# Mutating a minibinder against nucleoid-associated protein EWM49_01135

The target was the nucleoid-associated protein EWM49_01135, from the Terrabacteria group.

Target sequence: MSSSMQKLMQQAQKMKREMQKAQEALNAKEFSVTKGGGVTVAMLGSKEVVEVTIDEDLFDKDNKEMVETLIIMAFNECIEQINAEEAAINEAITGSATGLF

Starting binder: SREELQALIVKFLVLVAVEADYDDSFLPARILEIAEAEDPAAAVADIYRDFQEAVAGRDTLRKRQVKELYDEIQRRLAAQ

In silico complex, binder last:
């Protein structure tokens, strides 16, 4: 096995370990989004939902469709933030290959 | 270039290993397998097939990235 092959294998293993460590940190990080001034969704980077709250002022049957929409928007924004941070981890650790895309 | 293709293959294998949660033997073994293969495209295809089975039912960003890398790797190998 050549010296350059050994270095390539070591580099790949290092990238894997760094990516796993960064993913573990992301999984524990909280992301929180508030919509309409009164609907809050909080998720961990693992995408575990840890909070959904609706301001008492919005909690009315006449607001049902609006509240449902705000919840969807808040969830989607949390997921967008998590995905963006995950993509940044992948880029930072494997950046030597990005020149091909 | 050969260096660019090598970088794509390494990125593909690392993302595969992380997403499928393969153990520490995977990367050395798969890098060597591809480097020694008479048909590198077939070796990469076998790895991708095993990956798809291992992560079946998931819909993740990393799974999509692996597919994009796979398609580009196969395109470049076919052009050799």
């Amino acid at each position: 096995m050549s010296s350059s092959m050994q270095k390539l294998m070591q580099q790949a293993q290092k990238m894997k370990r760094e990516m796993q460590k960064a993913q573990e940190a992301l999984n524990a990080k909280e992301f929180s989004v508030t919509k309409g001034g009164g609907v809050t969704v909080a998720m961990l980077g693992s995408k575990e939902v840890v909070e959904v709250t609706i301001d008492e002022d919005l909690f009315d049957k006449d607001n049902k469709e609006m509240v449902e929409t705000l919840i969807i928007m808040a969830f989607n924004e949390c997921i967008e933030q998590i995905n963006a941070e995950e993509a940044a981890i992948n880029e930072a650790i494997t950046g030597s290959a990005t020149g091909l895309f | 270039s050969r260096e660019e293709l090598q970088a794509l293959i390494v990125k593909f294998l690392v993302l595969v290993a992380v997403e499928a949660d393969y153990d520490d033997s995977f990367l050395p073994a798969r890098i060597l397998e591809i480097a020694e293969a008479e048909d590198p495209a077939a070796a990469v295809a076998d790895i991708y097939r095993d990956f798809q089975e291992a992560v079946a039912g998931r819909d993740t960003l990393r799974k999509r990235q692996v597919k994009e890398l796979y398609d580009e790797i196969q395109r470049r190998l076919a052009a050799q």

All structures and outcomes here were computed, and none has been checked by experiment.

## Helices 1 and 4 and their surroundings

The first variant put alanine in place of the binder's Leu8, a helix 1 residue that only grazed target Ala97. Predicted affinity was essentially unchanged, so the starting binder remained the reference, the best design so far and the basis for the next variant. Ala8 made no lasting contact with the target, and the leucine had apparently contributed little.

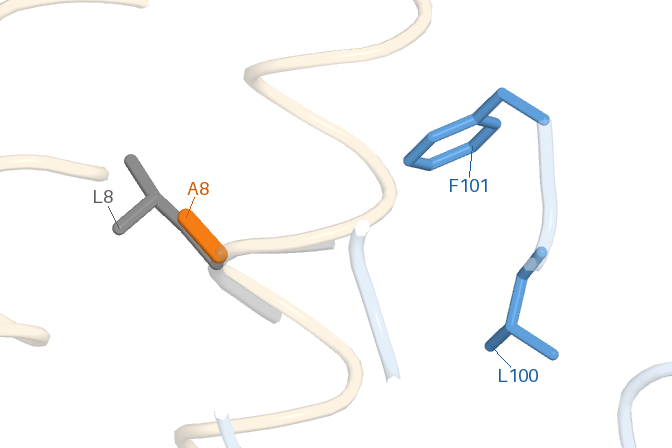
Alanine in place of binder Leu8, near target Leu100 and Phe101, with the old side chain gray, the new one orange and target residues blue. Dashes in these pictures mark polar contacts in a single prediction; some don't hold up in repeat predictions, and the text doesn't count them.

On helix 4, valine was tried in place of Leu61, which rested against target Ala87. This variant came out ahead in the prediction and became the reference. Val61 touched target Asn83 and Glu86 as well as Ala87, while the binder's Arg62 gained packing on target Met19 and a backbone hydrogen bond to Glu86. The shorter, branched side chain probably let the helix settle more snugly, even though binder Glu19 now lay near the like charge of Glu86.

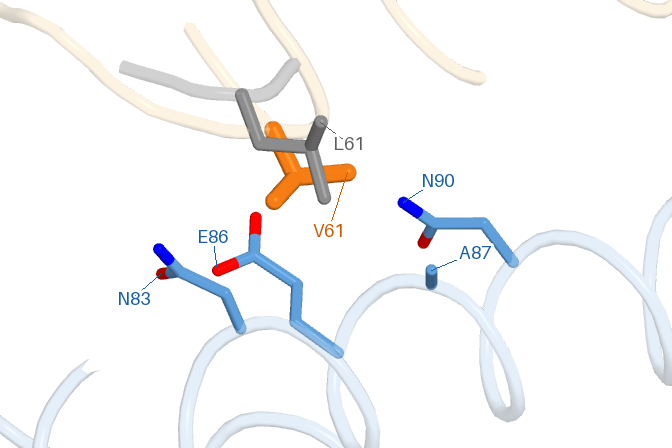
Valine in place of Leu61, with target Asn83, Glu86, Ala87 and Asn90.

The next variant combined glutamine in place of Leu15, which lay against target Met19 and Asn90, with valine in place of Ile31, a helix 2 residue on target Met9. Predicted affinity fell sharply, and both mutations were dropped. Gln15 kept Met19 but traded Asn90 for Thr94, Val31 still reached Met9, and binder Gln6 lost target Leu8. A polar amide beside methionine may have been costly, as may the smaller side chain at 31, but their effects could not be separated.

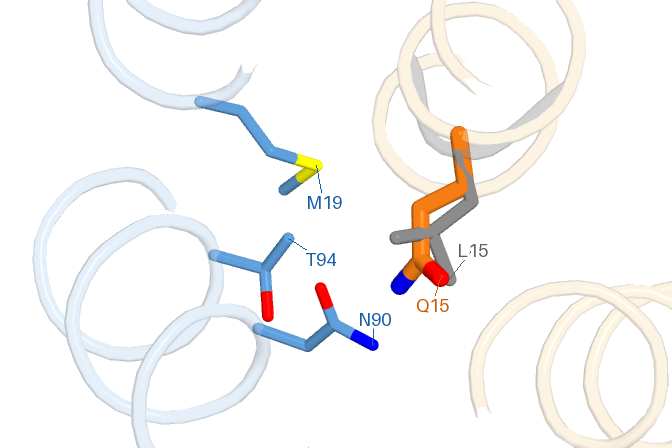
Glutamine in place of Leu15, with target Met19, Asn90 and Thr94.

Valine in place of Gln52, a helix 3 residue without steady target contact, was paired with leucine in place of Val61, which touched target Asn83, Glu86 and Ala87. The calculation disfavored the pair, and the reference stood. Val52 made no steady contact either. Leu61 lost Asn83, and Arg62 gave up its recently gained contacts. The earlier comparison of leucine and valine pointed to position 61 as the likely cause.

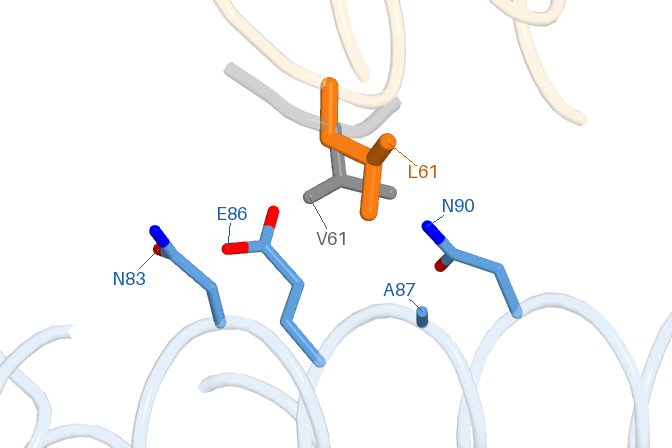
Leucine in place of Val61, with target Asn83, Glu86, Ala87 and Asn90.

## Helix 2 and the patch around target Glu86

Pro28 of binder helix 2 sat against target Met9 and Gln13. With aspartate in its place, the prediction hardly moved, and the reference was retained. Asp28 kept Met9 and hydrogen-bonded to Gln13, but the backbone hydrogen bonds from binder Tyr22 and Asp23 to target Lys16, and from Asp24 to Gln13, disappeared. Gains and losses seemed to cancel.

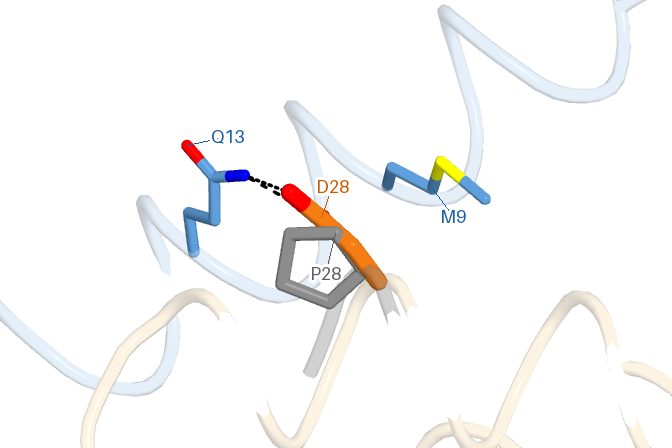
Aspartate in place of Pro28, with target Met9 and Gln13.

Another variant carried leucine in place of Ile31, on target Met9, and methionine in place of Val61, on target Asn83, Glu86 and Ala87. It came out behind in the prediction and was set aside. Leu31 added target Leu8, whereas Met61, like leucine before it, missed Asn83. A longer side chain at 61 may again have fitted poorly, although Leu31 could have shared the blame.

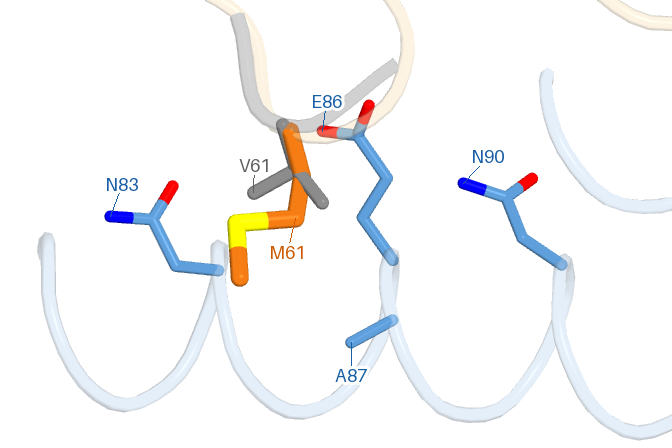
Methionine in place of Val61, with target Asn83, Glu86, Ala87 and Asn90.

Aspartate in place of Pro28, on target Met9 and Gln13, was then combined with threonine in place of Arg62. The arginine had packed on target Met19, hydrogen-bonded to Gln23 and Asn90, and held Glu86 through a salt bridge and a backbone hydrogen bond. Predicted affinity rose, and both mutations entered the reference.

Thr62 gave up Met19 and the salt bridge but hydrogen-bonded to Gln23, Glu86 and Asn90, keeping the backbone bond too. Asp28 again bonded to Gln13. Since aspartate alone had made no difference, threonine was the likelier source of the gain. A short hydroxyl side chain can serve nearby polar partners with less loss of freedom than a long, flexible arginine.

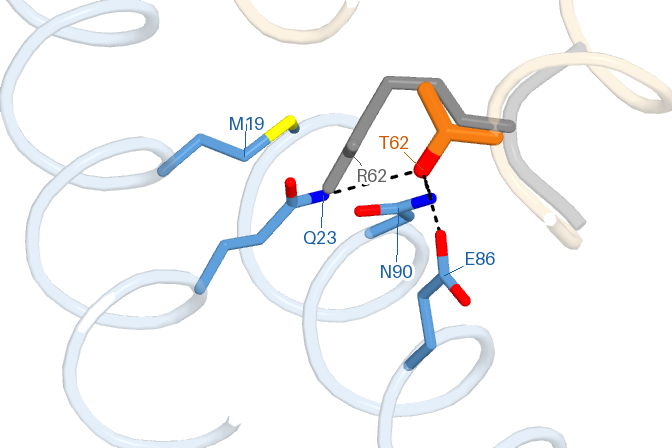
Threonine in place of Arg62, with target Met19, Gln23, Glu86 and Asn90.

On helix 2, tyrosine in place of Leu27 accompanied serine in place of Asp28. The leucine had nestled against target Ala12, Gln13 and Lys16, while the aspartate touched Met9 and bonded to Gln13. This variant was strongly disfavored by the calculation and was discarded. Tyr27 kept the same neighbors, but Ser28 lost the hydrogen bond and scarcely reached Met9. Crowding by the aromatic ring, thinner packing at 28, or both could have been responsible.

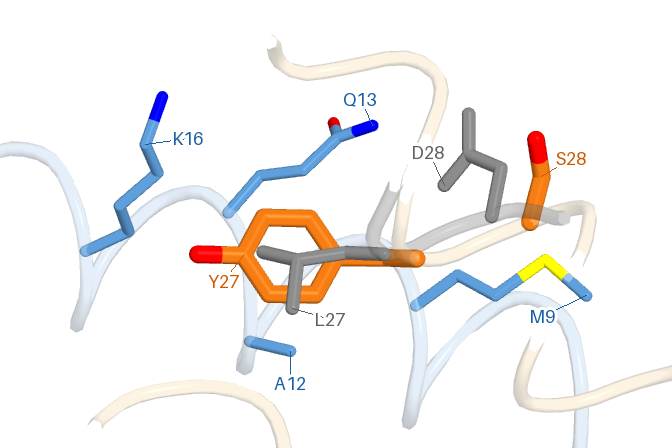
Tyrosine in place of Leu27 and serine in place of Asp28, with target Met9, Ala12, Gln13 and Lys16.

## Helix 4 and the interface margins

Alanine was introduced in place of Leu69, a helix 4 residue with no steady hold on the target. The calculation favored it, making this the new reference. Ala69 had no steady target contact either, and the only addition was binder Val10 touching target Met15. The binder's helices may have shifted subtly, but the contacts did not really explain the gain.

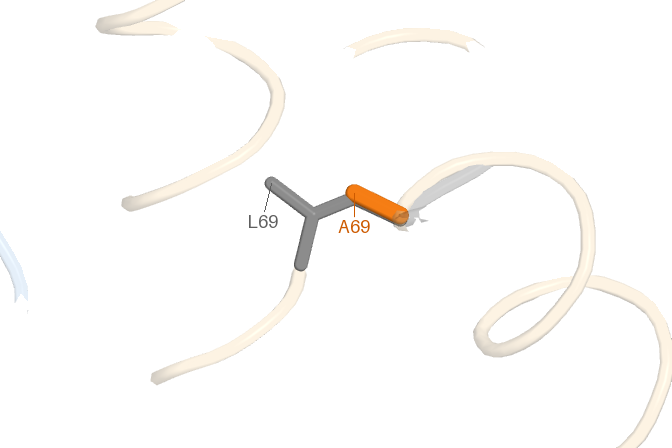
Alanine in place of Leu69, with no target residue close enough to be drawn.

The binder's Gln65 both packed against and hydrogen-bonded to target Asn90. Phenylalanine in its place left predicted affinity about level and was not kept. The ring spread over target Ala87, Asn90 and Glu91, and binder Lys11 gained a hydrogen bond to the backbone of target Thr94. Broader packing plausibly offset the lost bond to Asn90 and the loss of the Val10 contact with Met15 and the Leu15 contact with Asn90.

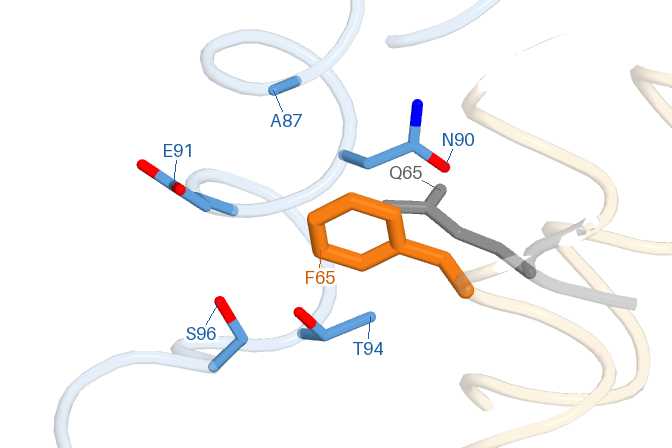
Phenylalanine in place of Gln65, with target Ala87, Asn90, Glu91, Thr94 and Ser96.

Proline in place of loop residue Asp23 was tested with leucine in place of Ala35 on helix 2. The original residues only brushed target Lys16 and Met5, respectively. The variant tied with the reference in the prediction and was not adopted. Pro23 stayed marginal, Leu35 and binder Leu32 packed on Met5, and Tyr22 regained its backbone bond to Lys16. Extra contact near the target's N-terminus seemed to be worth little.

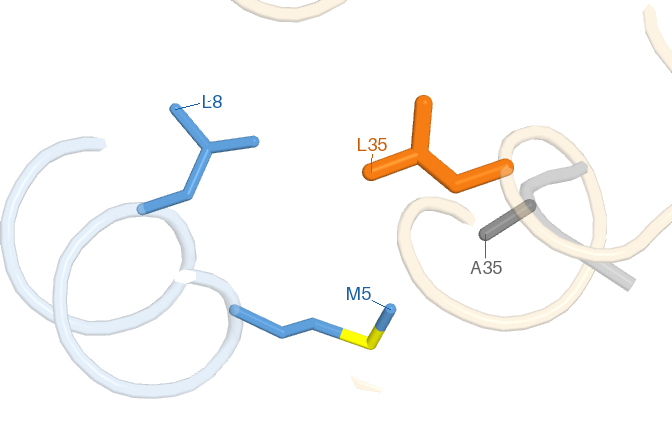
Leucine in place of Ala35, with target Met5 and Leu8.

Glutamate in place of Asp28, on target Met9 and Gln13, came together with asparagine in place of Gln65, on target Asn90. Predicted affinity fell, so neither was carried forward. Glu28 reproduced the aspartate's contacts. Asn65 kept the hydrogen bond but no longer packed on Asn90, while binder Val10 lost Met15 and Leu15 lost Asn90. The shorter amide may have left this patch looser, though the more flexible glutamate could also have mattered.

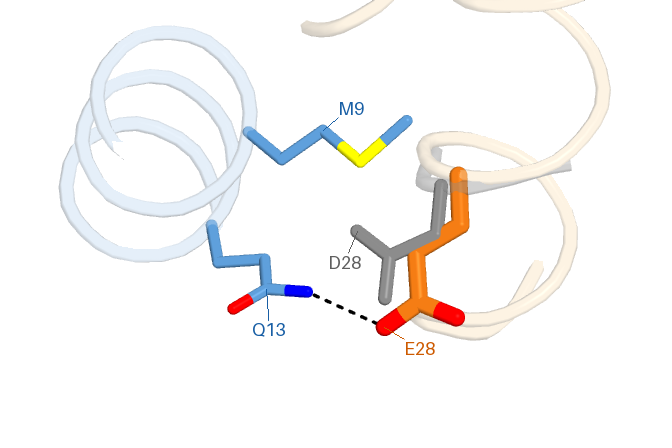
Glutamate in place of Asp28, with target Met9 and Gln13.

Tyrosine in place of Val61 probed the site on target Asn83, Glu86 and Ala87 with a single mutation. It came out behind in the prediction, and valine stayed. Tyr61 packed on Glu86 and Ala87 and made a backbone hydrogen bond to Glu86, but it missed Asn83, as leucine and methionine had. Together these results suggested a site suited to a compact side chain.

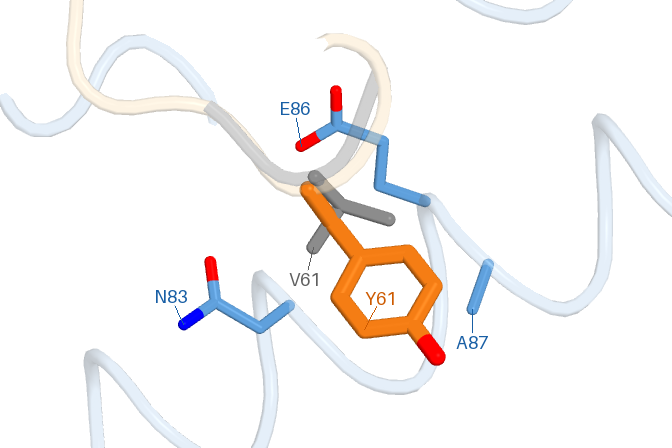
Tyrosine in place of Val61, with target Asn83, Glu86 and Ala87.

## Helix 1, the loop and helix 2

Two helix 1 mutations followed: leucine in place of Val10, which touched target Leu8, Ala12 and Met15, and tryptophan in place of Val18, which touched target Lys16, Met19 and Gln20. The calculation disfavored the combination, leaving the reference unchanged. Leu10 exchanged Leu8 for Gln11, and Trp18 exchanged Lys16 for Gln23. Despite new contacts around target Thr94, binder Asp24 lost its salt bridges to Lys16 and Arg17. One or both larger side chains probably displaced the binder along the target helix.

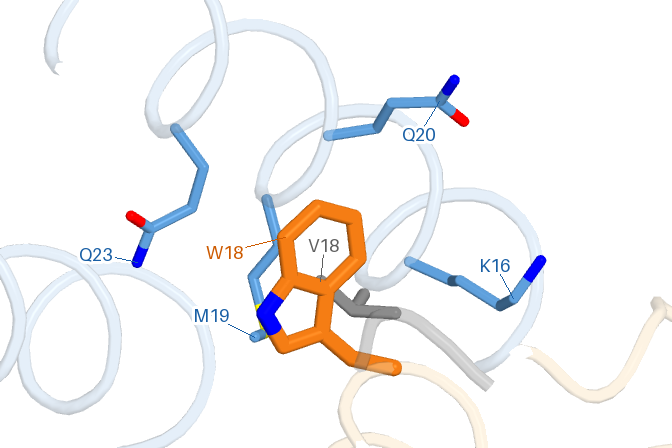
Tryptophan in place of Val18, with target Lys16, Met19, Gln20 and Gln23.

In the binder's loop, glutamate was placed instead of Asp21, which had only faint contact with target Gln20. Predicted affinity held steady, and the mutation was not retained. Glu21 found no stable partner, consistent with an exposed position where one acid served as well as another.

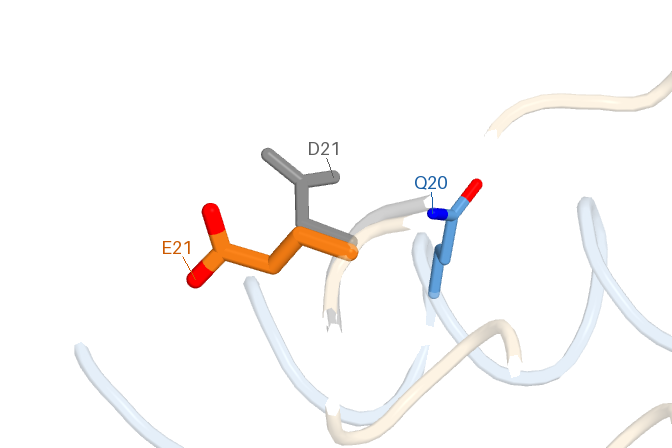
Glutamate in place of Asp21, with target Gln20.

Proline was restored in place of Asp28, which packed on target Met9 and bonded to Gln13. The calculation showed no real preference, so aspartate remained. Pro28 packed on both residues, and the backbone hydrogen bonds of binder Tyr22, Asp23 and Asp24 returned, while Asp24 lost its salt bridge to target Arg17. This even trade supported crediting Thr62 for the earlier gain.

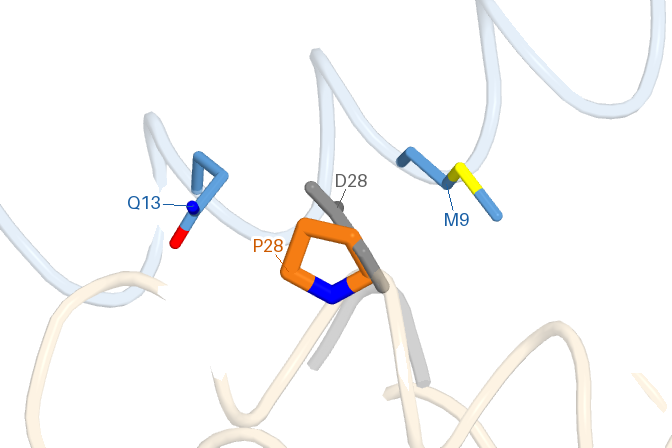
Proline in place of Asp28, with target Met9 and Gln13.

## The interface as a whole

The best design carried aspartate in place of Pro28, valine in place of Leu61, threonine in place of Arg62 and alanine in place of Leu69. It came out far ahead of the starting binder in the prediction, with a confidently modelled interface.

Final binder: SREELQALIVKFLVLVAVEADYDDSFLDARILEIAEAEDPAAAVADIYRDFQEAVAGRDTVTKRQVKEAYDEIQRRLAAQ

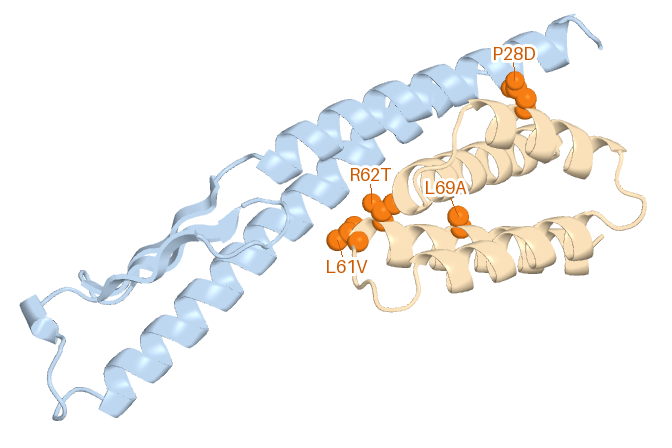
The final complex, with the target pale blue, the binder pale orange and the side chains that differ from the start shown as orange spheres.

The predictions favored a binder that covered two regions of the target. Along the helix from target Leu8 to Gln20, the aliphatic binder residues Val10, Val14, Leu15, Val18, Leu27 and Ile31 supplied the packing, while Asp24 paired with target Lys16 and Arg17. Position 28 accepted proline or aspartate, each engaging Met9 and Gln13.

Around target Asn83 to Asn90, the calculation preferred compact side chains: valine at 61, and threonine at 62 for hydrogen bonds to Gln23, Glu86 and Asn90. Glutamine and phenylalanine served equally at 65, both packing on Asn90. Alanine was favored over leucine at 69, outside the contact surface, while the changes tried at binder positions 8, 21, 23 and 35 made little difference.

The clearest thing to avoid was a larger side chain at 61. Variants with a polar residue at 15, more bulk at 10, 18 or 27, or a shorter amide at 65 were also disfavored, although each carried a second mutation. Throughout, the predictions appeared to reward side chains of the right size more than added contacts alone.